# Point variants of a nanobody against a putative Deinococcus antidote protein

The target is a putative addiction module antidote protein from Deinococcus. Its binding site is mostly helical and combines aromatic and aliphatic patches with acidic side chains.

Target sequence: MRTYRKFQDALIDELRADPEQAFAYLQVALEEFDQDGDLQHLMLAVRNVAEARGGVPELARQVGIGKTSLYKALSEDGNPTLSTISAVLHGLGYRLALAPAQPRAAS

Starting binder, a 117-residue nanobody (VHH): QLQLVESGGGLVQAGGSMRLSCAASGSTILAMDGWHRQAPGKQRELVAAIGSRSTIYDDSVKGRFTISRDNTKNTVYLQMNSLKVEDTAVYYCARVVFRVRGDYLYWGQGTQVTVSS

Here is the predicted structure of the unmutated complex.
């Protein structure tokens, strides 16, 4: 229990100190979203990276969205538009791109 | 199918040194590796952990133990110096994989470390 709390605190520090880890974190979250459609968990991952990159208030200023609206969009109750997701990712230094779907083995 | 295999344990005199190794499979991305120990009649406790940019040490081992990770070999080390009889325990390698849905914790089989006076 005590050990788990220290590991949770370490996640944000790892994301802050290591941009490759922050990118990998978002990629994993997106892969999980692709499998199960859970937008809320994807947006929570985006929020964690935003916290590591200067915080949600600074991101809101950069993208021109009110702080309260951005917190709601990044919450487990959020349902942001694609335009909002794109703006947020751009503010974090990312952009949307397409990749061809990999052929799946016939099951 | 993440696997962790410890090695390097054994018998050592108090004041001596020993290095444990843990060979892992799988990605080191979003992973924090560590060592836990369980002494006879006690609960398993964290000894040290290492991520890409952070380390954690239990107070009882600070200054005596050093954790390190070689990502190219996917191997975690615990250098144990100034060993005390109280360090006698089974040492388990562990990996925490961070995920938004919750962290995944994996354990090795353990290696015995015995410190004699």
């Amino acid at each position: 229990m005590r050990t788990y709390r220290k590991f949770q605190d370490a996640l944000i520090d790892e994301l802050r100190a290591d941009p490759e880890q922050a990118f990998a974190y978002l990629q994993v979250a997106l892969e999980e979203f692709d499998q199960d459609g859970d937008l809320q968990h994807l947006m929570l991952a985006v929020r964690n990276v935003a916290e590591a990159r200067g915080g949600v208030p600074e991101l809101a200023r950069q993208v021109g969205i009110g702080k309260t609206s951005l917190y709601k969009a990044l919450s487990e109750d959020g349902n942001p538009t694609l335009s909002t997701i794109s703006a947020v990712l751009h503010g974090l230094g990312y952009r949307l791109a397409l990749a061809p779907a990999q052929p799946r083995a016939a099951s | 199918q993440l696997q962790l295999v410890e090695s390097g344990g054994g018998l050592v005199q108090a004041g001596g040194s020993m290095r444990l190794s843990c060979a892992a499979s799988g990605s080191t991305i979003l992973a924090m590796d560590g060592w836990h120990r369980q002494a006879p009649g006690k609960q398993r406790e964290l000894v040290a952990a290492i991520g890409s940019r952070s380390t954690i040490y239990d107070d009882s081992v600070k200054g005596r133990f050093t954790i390190s990770r070689d990502n190219t070999k996917n191997t975690v080390y615990l250098q144990m110096n100034s060993l005390k009889v109280e360090d006698t325990a089974v040492y388990y390698c562990a990996r925490v994989v961070f995920r938004v849905r919750g962290d995944y914790l994996y354990w090795g089989q353990g290696t015995q470390v015995t410190v004699s006076s």

Residues are numbered sequentially along each chain, not by an antibody scheme. In the starting complex, the binder's CDR1 loop meets target Gln21 and Tyr25, CDR2 faces target Glu14, and CDR3 reaches from target Phe7 to Asp38.

All structures and binding effects described here come from computation, not from experiment. Each round tests one binder mutation against the baseline, the best design up to that point.

## 1. Leu30→Tyr

Introducing Leu30→Tyr gives a predicted decline in binding. In CDR1, Leu30 rests against target Tyr25 and hydrogen-bonds through its backbone to target Gln21. The variant cannot be placed reliably on the target, but a larger, more rigid side chain may fit this surface less well. Leucine stays.

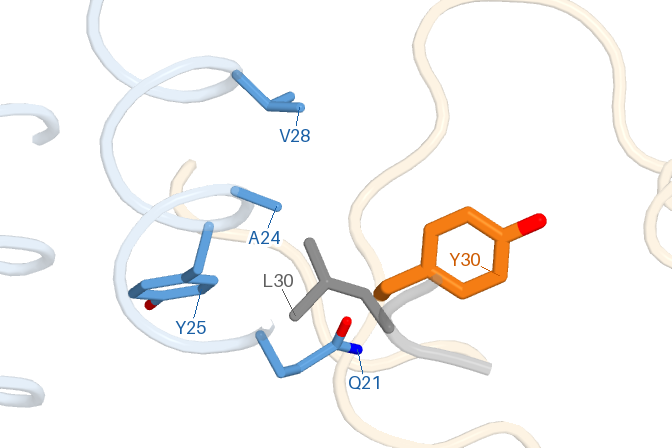
Leu30→Tyr, with the old side chain in gray, the new one in orange, and target Gln21, Ala24, Tyr25 and Val28 in blue. These views use one predicted model apiece and draw its polar contacts as dashes; some don't hold up in repeat predictions, and the text doesn't count them.

## 2. Arg101→Tyr

Predicted binding strength for Arg101→Tyr is lower than for the baseline. Arg101 in CDR3 forms salt bridges with target Glu32, Asp36 and Asp38 and a hydrogen bond to target His41. The variant's binding geometry is uncertain, though losing a positive charge beside three carboxylates is a plausible cause.

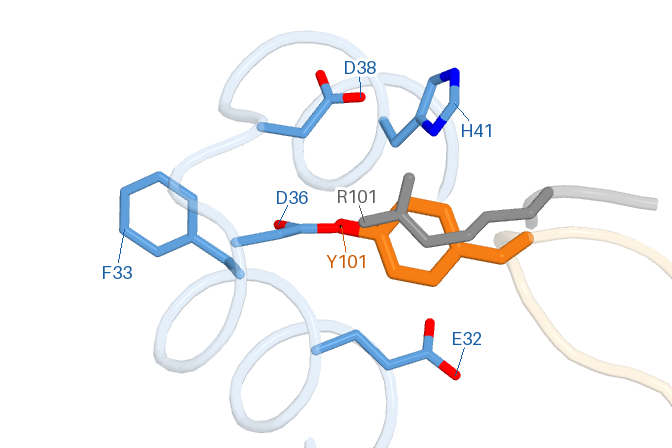
Arg101→Tyr beside target Glu32, Asp36, Asp38 and His41.

## 3. Arg101→Phe

Computed affinity is compromised by Arg101→Phe. No dependable complex emerges, and a phenyl ring can supply neither the salt bridges nor the side-chain hydrogen bonds of arginine. Together with round 2, this suggests that aromatic bulk cannot replace charge here, and Arg101 is retained.

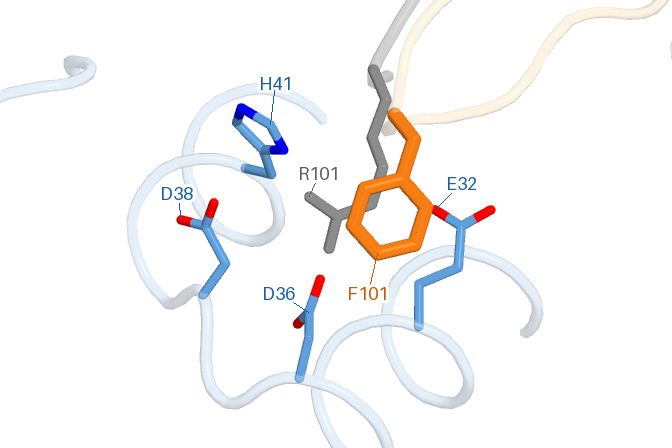
Arg101→Phe with target Glu32, Asp36, Asp38 and His41.

## 4. Asp103→Ser

For Asp103→Ser, the prediction is worse binding. This CDR3 aspartate only grazes target Tyr4 and Gln8, and the variant has no well-defined placement, so the contacts do not explain the loss. The baseline is unchanged.

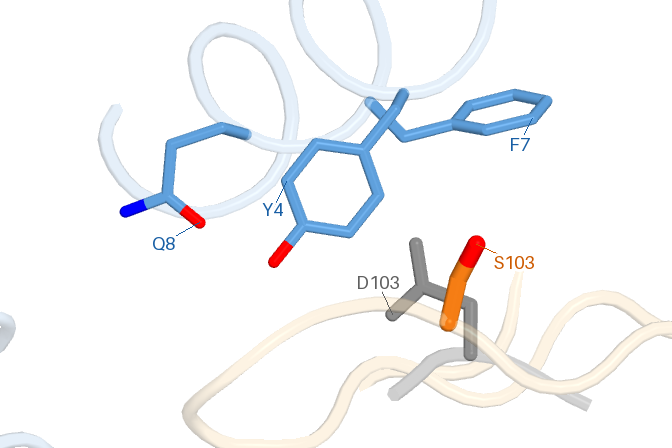
Asp103→Ser near target Tyr4, Phe7 and Gln8.

## 5. Val100→Asn

Carrying Val100→Asn, the nanobody is expected to bind more weakly than the baseline. Val100 in CDR3 nestles among target Tyr25, His41 and Ala45. The variant yields no trustworthy structure, but a polar amide would probably shed water here without gaining enough hydrogen bonds in return. The mutation is dropped.

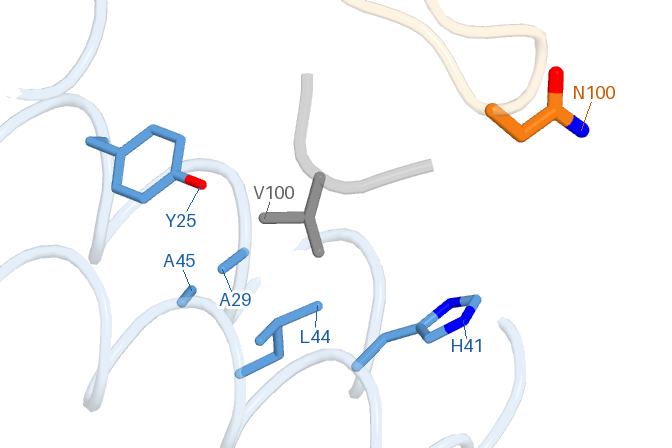
Val100→Asn, with the variant overlaid on the earlier design's pose, among target Tyr25, Ala29, His41, Leu44 and Ala45.

## 6. Arg53→Asn

Introducing Arg53→Asn gives a predicted improvement in binding. Arg53 in CDR2 lies against target Ala17 and Asp18. Asparagine keeps the Ala17 contact and hydrogen-bonds to target Glu14 through both backbone and side chain, suggesting that a short polar residue suits this helix face.

Binder Ser52 gives up its side-chain bonds to target Glu14 and Asp18, while binder Leu30 gains contact with target Ala24, and binder His36 and Leu46 with target Tyr4. This variant becomes the baseline.

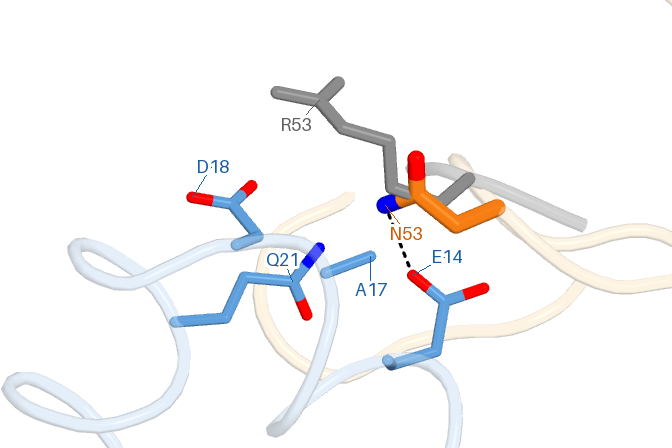
Arg53→Asn beside target Glu14, Ala17, Asp18 and Gln21.

## 7. Phe98→Tyr

Modelled binding strength for Phe98→Tyr is far lower than for the baseline. Phe98 in CDR3 sits against target Phe7 and Leu11. Tyrosine adds only a hydroxyl, which this hydrophobic patch may accommodate poorly, although the variant's structure is too uncertain to confirm that.

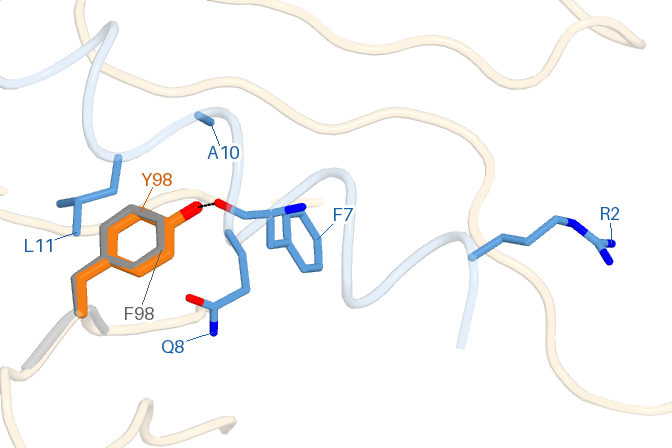
Phe98→Tyr with target Phe7, Gln8, Ala10 and Leu11.

## 8. Phe98→Ile

Predicted affinity is severely compromised by Phe98→Ile, and no reliable bound arrangement is found. Isoleucine is nonpolar but shorter and branched, so it probably cannot cover target Phe7 and Leu11 as the flat ring does. Hydrophobicity alone appears insufficient, and Phe98 remains.

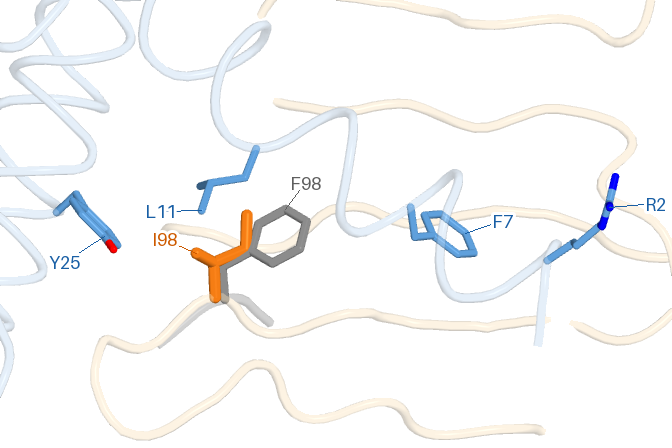
Phe98→Ile with target Arg2, Phe7, Leu11 and Tyr25.

## 9. Val100→Pro

For Val100→Pro, the prediction is better binding. In the baseline, valine touches target Tyr25, His41, Leu44 and Ala45. Proline keeps Tyr25 and Ala45 and exchanges the others for target Val28 and Ala29. Its compact nonpolar ring may fit between the helices while stiffening CDR3.

Binder Arg101 gains a hydrogen bond to the backbone of target Glu32, whereas binder Leu46, Arg99 and Asp103 lose theirs to the target's N-terminal residues. Pro100 joins Asn53 in the baseline.

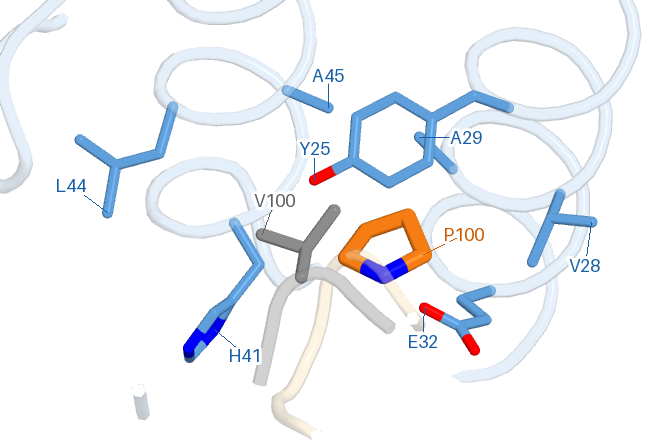
Val100→Pro among target Tyr25, Val28, Ala29, His41, Leu44 and Ala45.

## 10. Ile56→Glu

Carrying Ile56→Glu, the nanobody is predicted to bind more weakly than the baseline. Ile56 in CDR2 covers target Lys6, Phe7 and Ala10, whereas glutamate finds no stable partner. Binder Asn53 also loses its backbone bond to target Glu14. Nonpolar packing seems more useful here than a charge opposite to the lysine's, and isoleucine is kept.

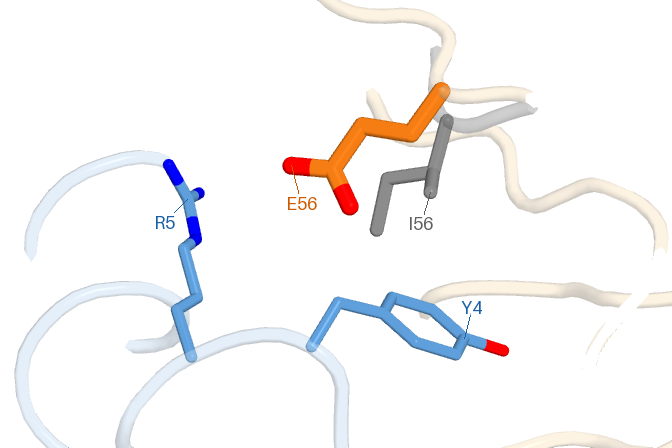
Ile56→Glu, with the old binder overlaid on the new pose, alongside target Tyr4 and Arg5.

## 11. Gly51→Ala

Introducing Gly51→Ala gives a steep decline in computed binding. Either residue at this CDR2 position merely brushes target Glu14, yet the binder shifts. Its Leu30 and Asn53 lose their backbone bonds to target Gln21 and Glu14, respectively. The loop may need glycine's small size or backbone freedom, and Gly51 stays.

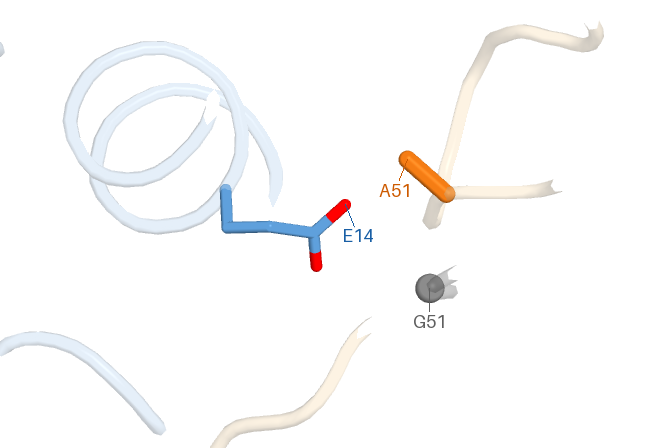
Gly51→Ala beside target Glu14.

## 12. Pro100→His

Predicted binding strength for Pro100→His is far below that of the baseline. Proline fits against target Tyr25, Val28, Ala29 and Ala45, while the histidine variant has no convincing placement. The imidazole is probably too large and polar for this space, and any stiffening by proline is lost. Pro100 is retained.

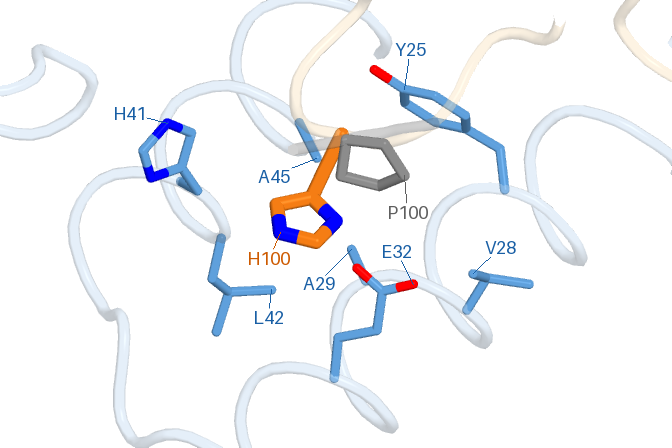
Pro100→His among target Tyr25, Val28, Ala29, His41 and Ala45.

## 13. Tyr57→Thr

Computed affinity is essentially unaltered by Tyr57→Thr. Tyr57 in CDR2 binds target Lys6 through a backbone hydrogen bond. Threonine makes no persistent target contact, but binder Asp58 gains a salt bridge to the same lysine, which may compensate. The mutation is not carried forward.

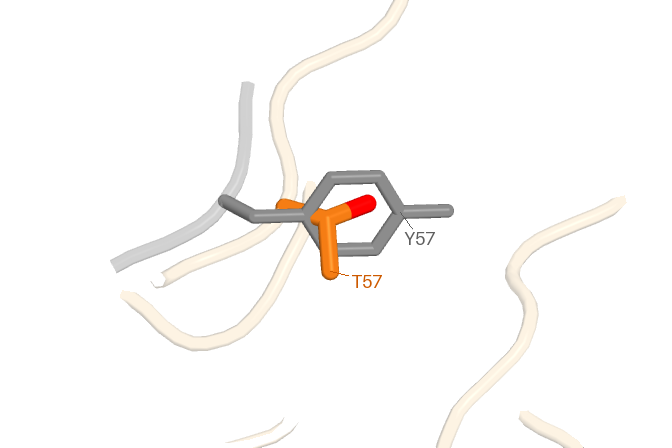
Tyr57→Thr, with no target residue close enough to be drawn.

## 14. Ser54→Gln

For Ser54→Gln, the prediction is much worse binding. Ser54 in CDR2 touches target Ala10 and bonds to target Glu14 through both backbone and hydroxyl. Glutamine keeps only a side-chain bond to Glu14, and binder Asn53 and Tyr57 lose their backbone bonds to the target. The longer side chain plausibly holds the loop away from the helix. Serine stays.

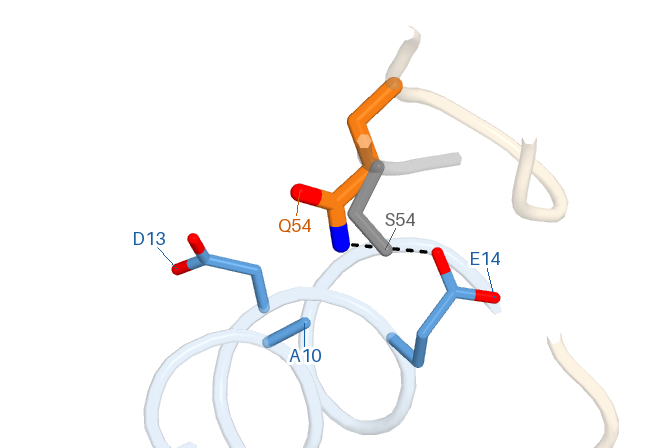
Ser54→Gln beside target Ala10, Asp13 and Glu14.

## 15. Gly102→Trp

Carrying Gly102→Trp, the nanobody is expected to bind far more weakly than the baseline. Gly102 in CDR3 scarcely reaches target Met1. Tryptophan leans on target Arg2, but the binder moves, and its Met32 and Leu46 lose contact with target Phe7. Making room for the indole appears to cost more than the new contacts return, and glycine is kept.

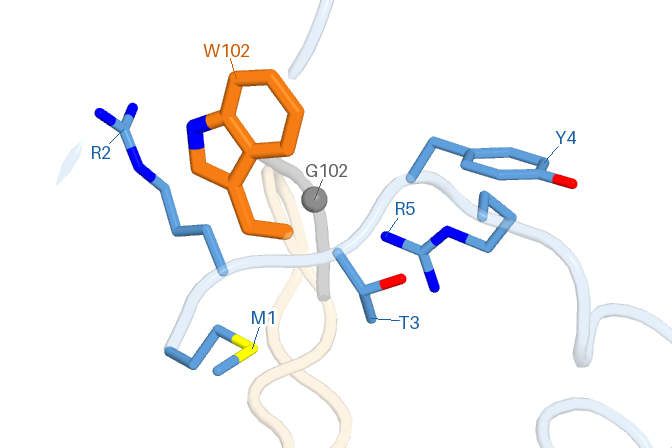
Gly102→Trp near target Met1 through Arg5.

## 16. Phe98→Tyr

Introducing Phe98→Tyr, now alongside Pro100, gives a large predicted decline in binding. Tyrosine still touches target Leu11, but hydrogen-bonds to the backbone of target Phe7 instead of packing against that residue. The binder is repositioned, and its Asn53 and Ser54 lose their backbone bonds to target Glu14. Satisfying the hydroxyl may thus disturb the wider interface, consistent with round 7. Phe98 remains.

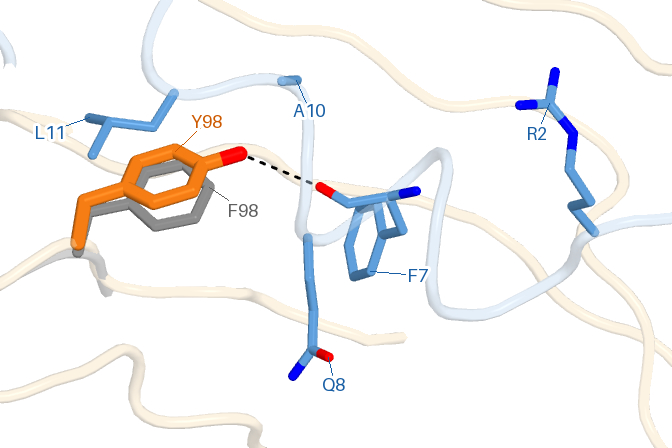
Phe98→Tyr with target Arg2, Phe7, Gln8, Ala10 and Leu11.

## 17. Arg101→Tyr

Modelled binding strength for Arg101→Tyr is far lower than for the current baseline. Tyrosine preserves packing against target Glu32 and His41 and hydrogen-bonds to target Asp36. However, arginine's salt bridges to both acids disappear, as does its bond to the Glu32 backbone. Neutral contacts again seem a poor substitute for charge pairing, and arginine stays.

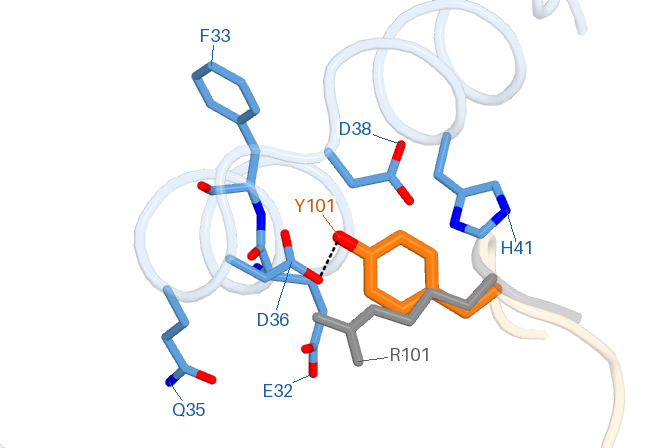
Arg101→Tyr beside target Glu32, Gln35, Asp36, Asp38 and His41.

## 18. Pro100→Tyr

Predicted affinity is heavily compromised by Pro100→Tyr. The variant cannot be positioned with confidence, and its ring probably overfills the space that proline occupies between target Tyr25, Val28, Ala29 and Ala45. With the asparagine and histidine results, this points to a preference for small nonpolar residues. Proline is kept.

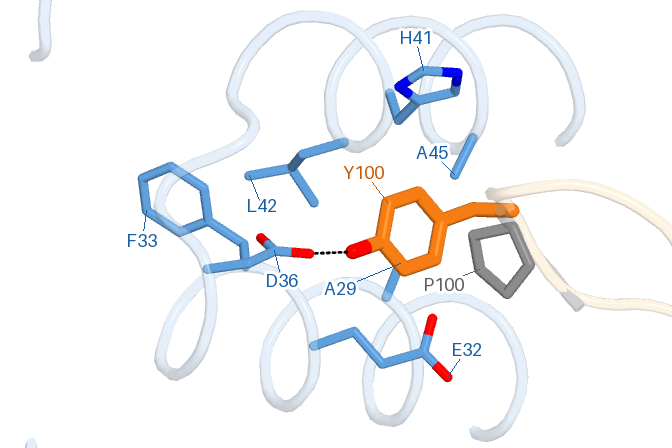
Pro100→Tyr among target Ala29, Glu32, Phe33, His41 and Ala45.

## 19. Val96→His

For Val96→His, the prediction is better binding. Both residues, at the base of CDR3, lie against target Phe7, and the imidazole may offer that ring a broader face. Further along the loop, binder Arg101 gains hydrogen bonds to target Glu32 and Gln35 but loses its Glu32 salt bridge and its contact with target His41. The contacts do not settle which change matters. His96 is carried forward.

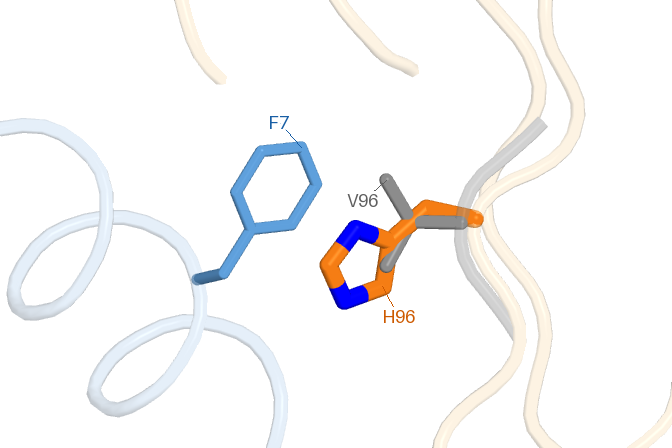
Val96→His beside target Phe7.

## Final design

The best design overall is Arg53→Asn/Val96→His/Val100→Pro. It is predicted to bind far better than the starting nanobody, and its interface is modelled with confidence.

Final sequence: QLQLVESGGGLVQAGGSMRLSCAASGSTILAMDGWHRQAPGKQRELVAAIGSNSTIYDDSVKGRFTISRDNTKNTVYLQMNSLKVEDTAVYYCARHVFRPRGDYLYWGQGTQVTVSS

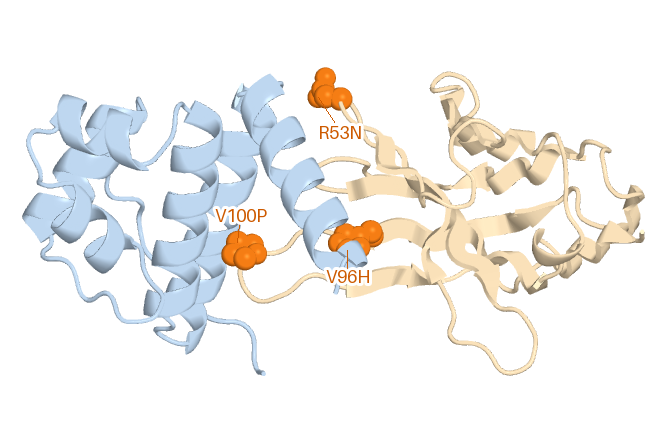
The whole final complex, with the target in pale blue, the binder in pale orange and side chains that differ from the start as orange spheres.

## What the predictions favor for this target

Around target Phe7, Ala10 and Leu11, the predictions favor mostly nonpolar cover, supplied by binder Met32, Leu46, Ala49, Ile56 and Phe98, with histidine preferred to valine at binder position 96. Around target Tyr25, they favor binder Leu30 and a compact nonpolar residue at position 100, where proline is the best of those tried.

The acidic regions prefer different partners. Target Glu14 is best met by short polar residues, binder Asn53 and Ser54, whose backbones and side chains both form hydrogen bonds. Target Glu32 and Asp36 are best met by the positively charged binder Arg101.

In the binder, the predictions argue against tyrosine at 30 or 98, isoleucine at 98, polar or bulky residues at 100, and neutral aromatics at 101. They also disfavor enlarging Gly51, Ser54 or Gly102, placing glutamate at 56, and replacing Asp103 with serine. Even a position with little direct contact can matter, and a new local contact should be weighed against those lost elsewhere.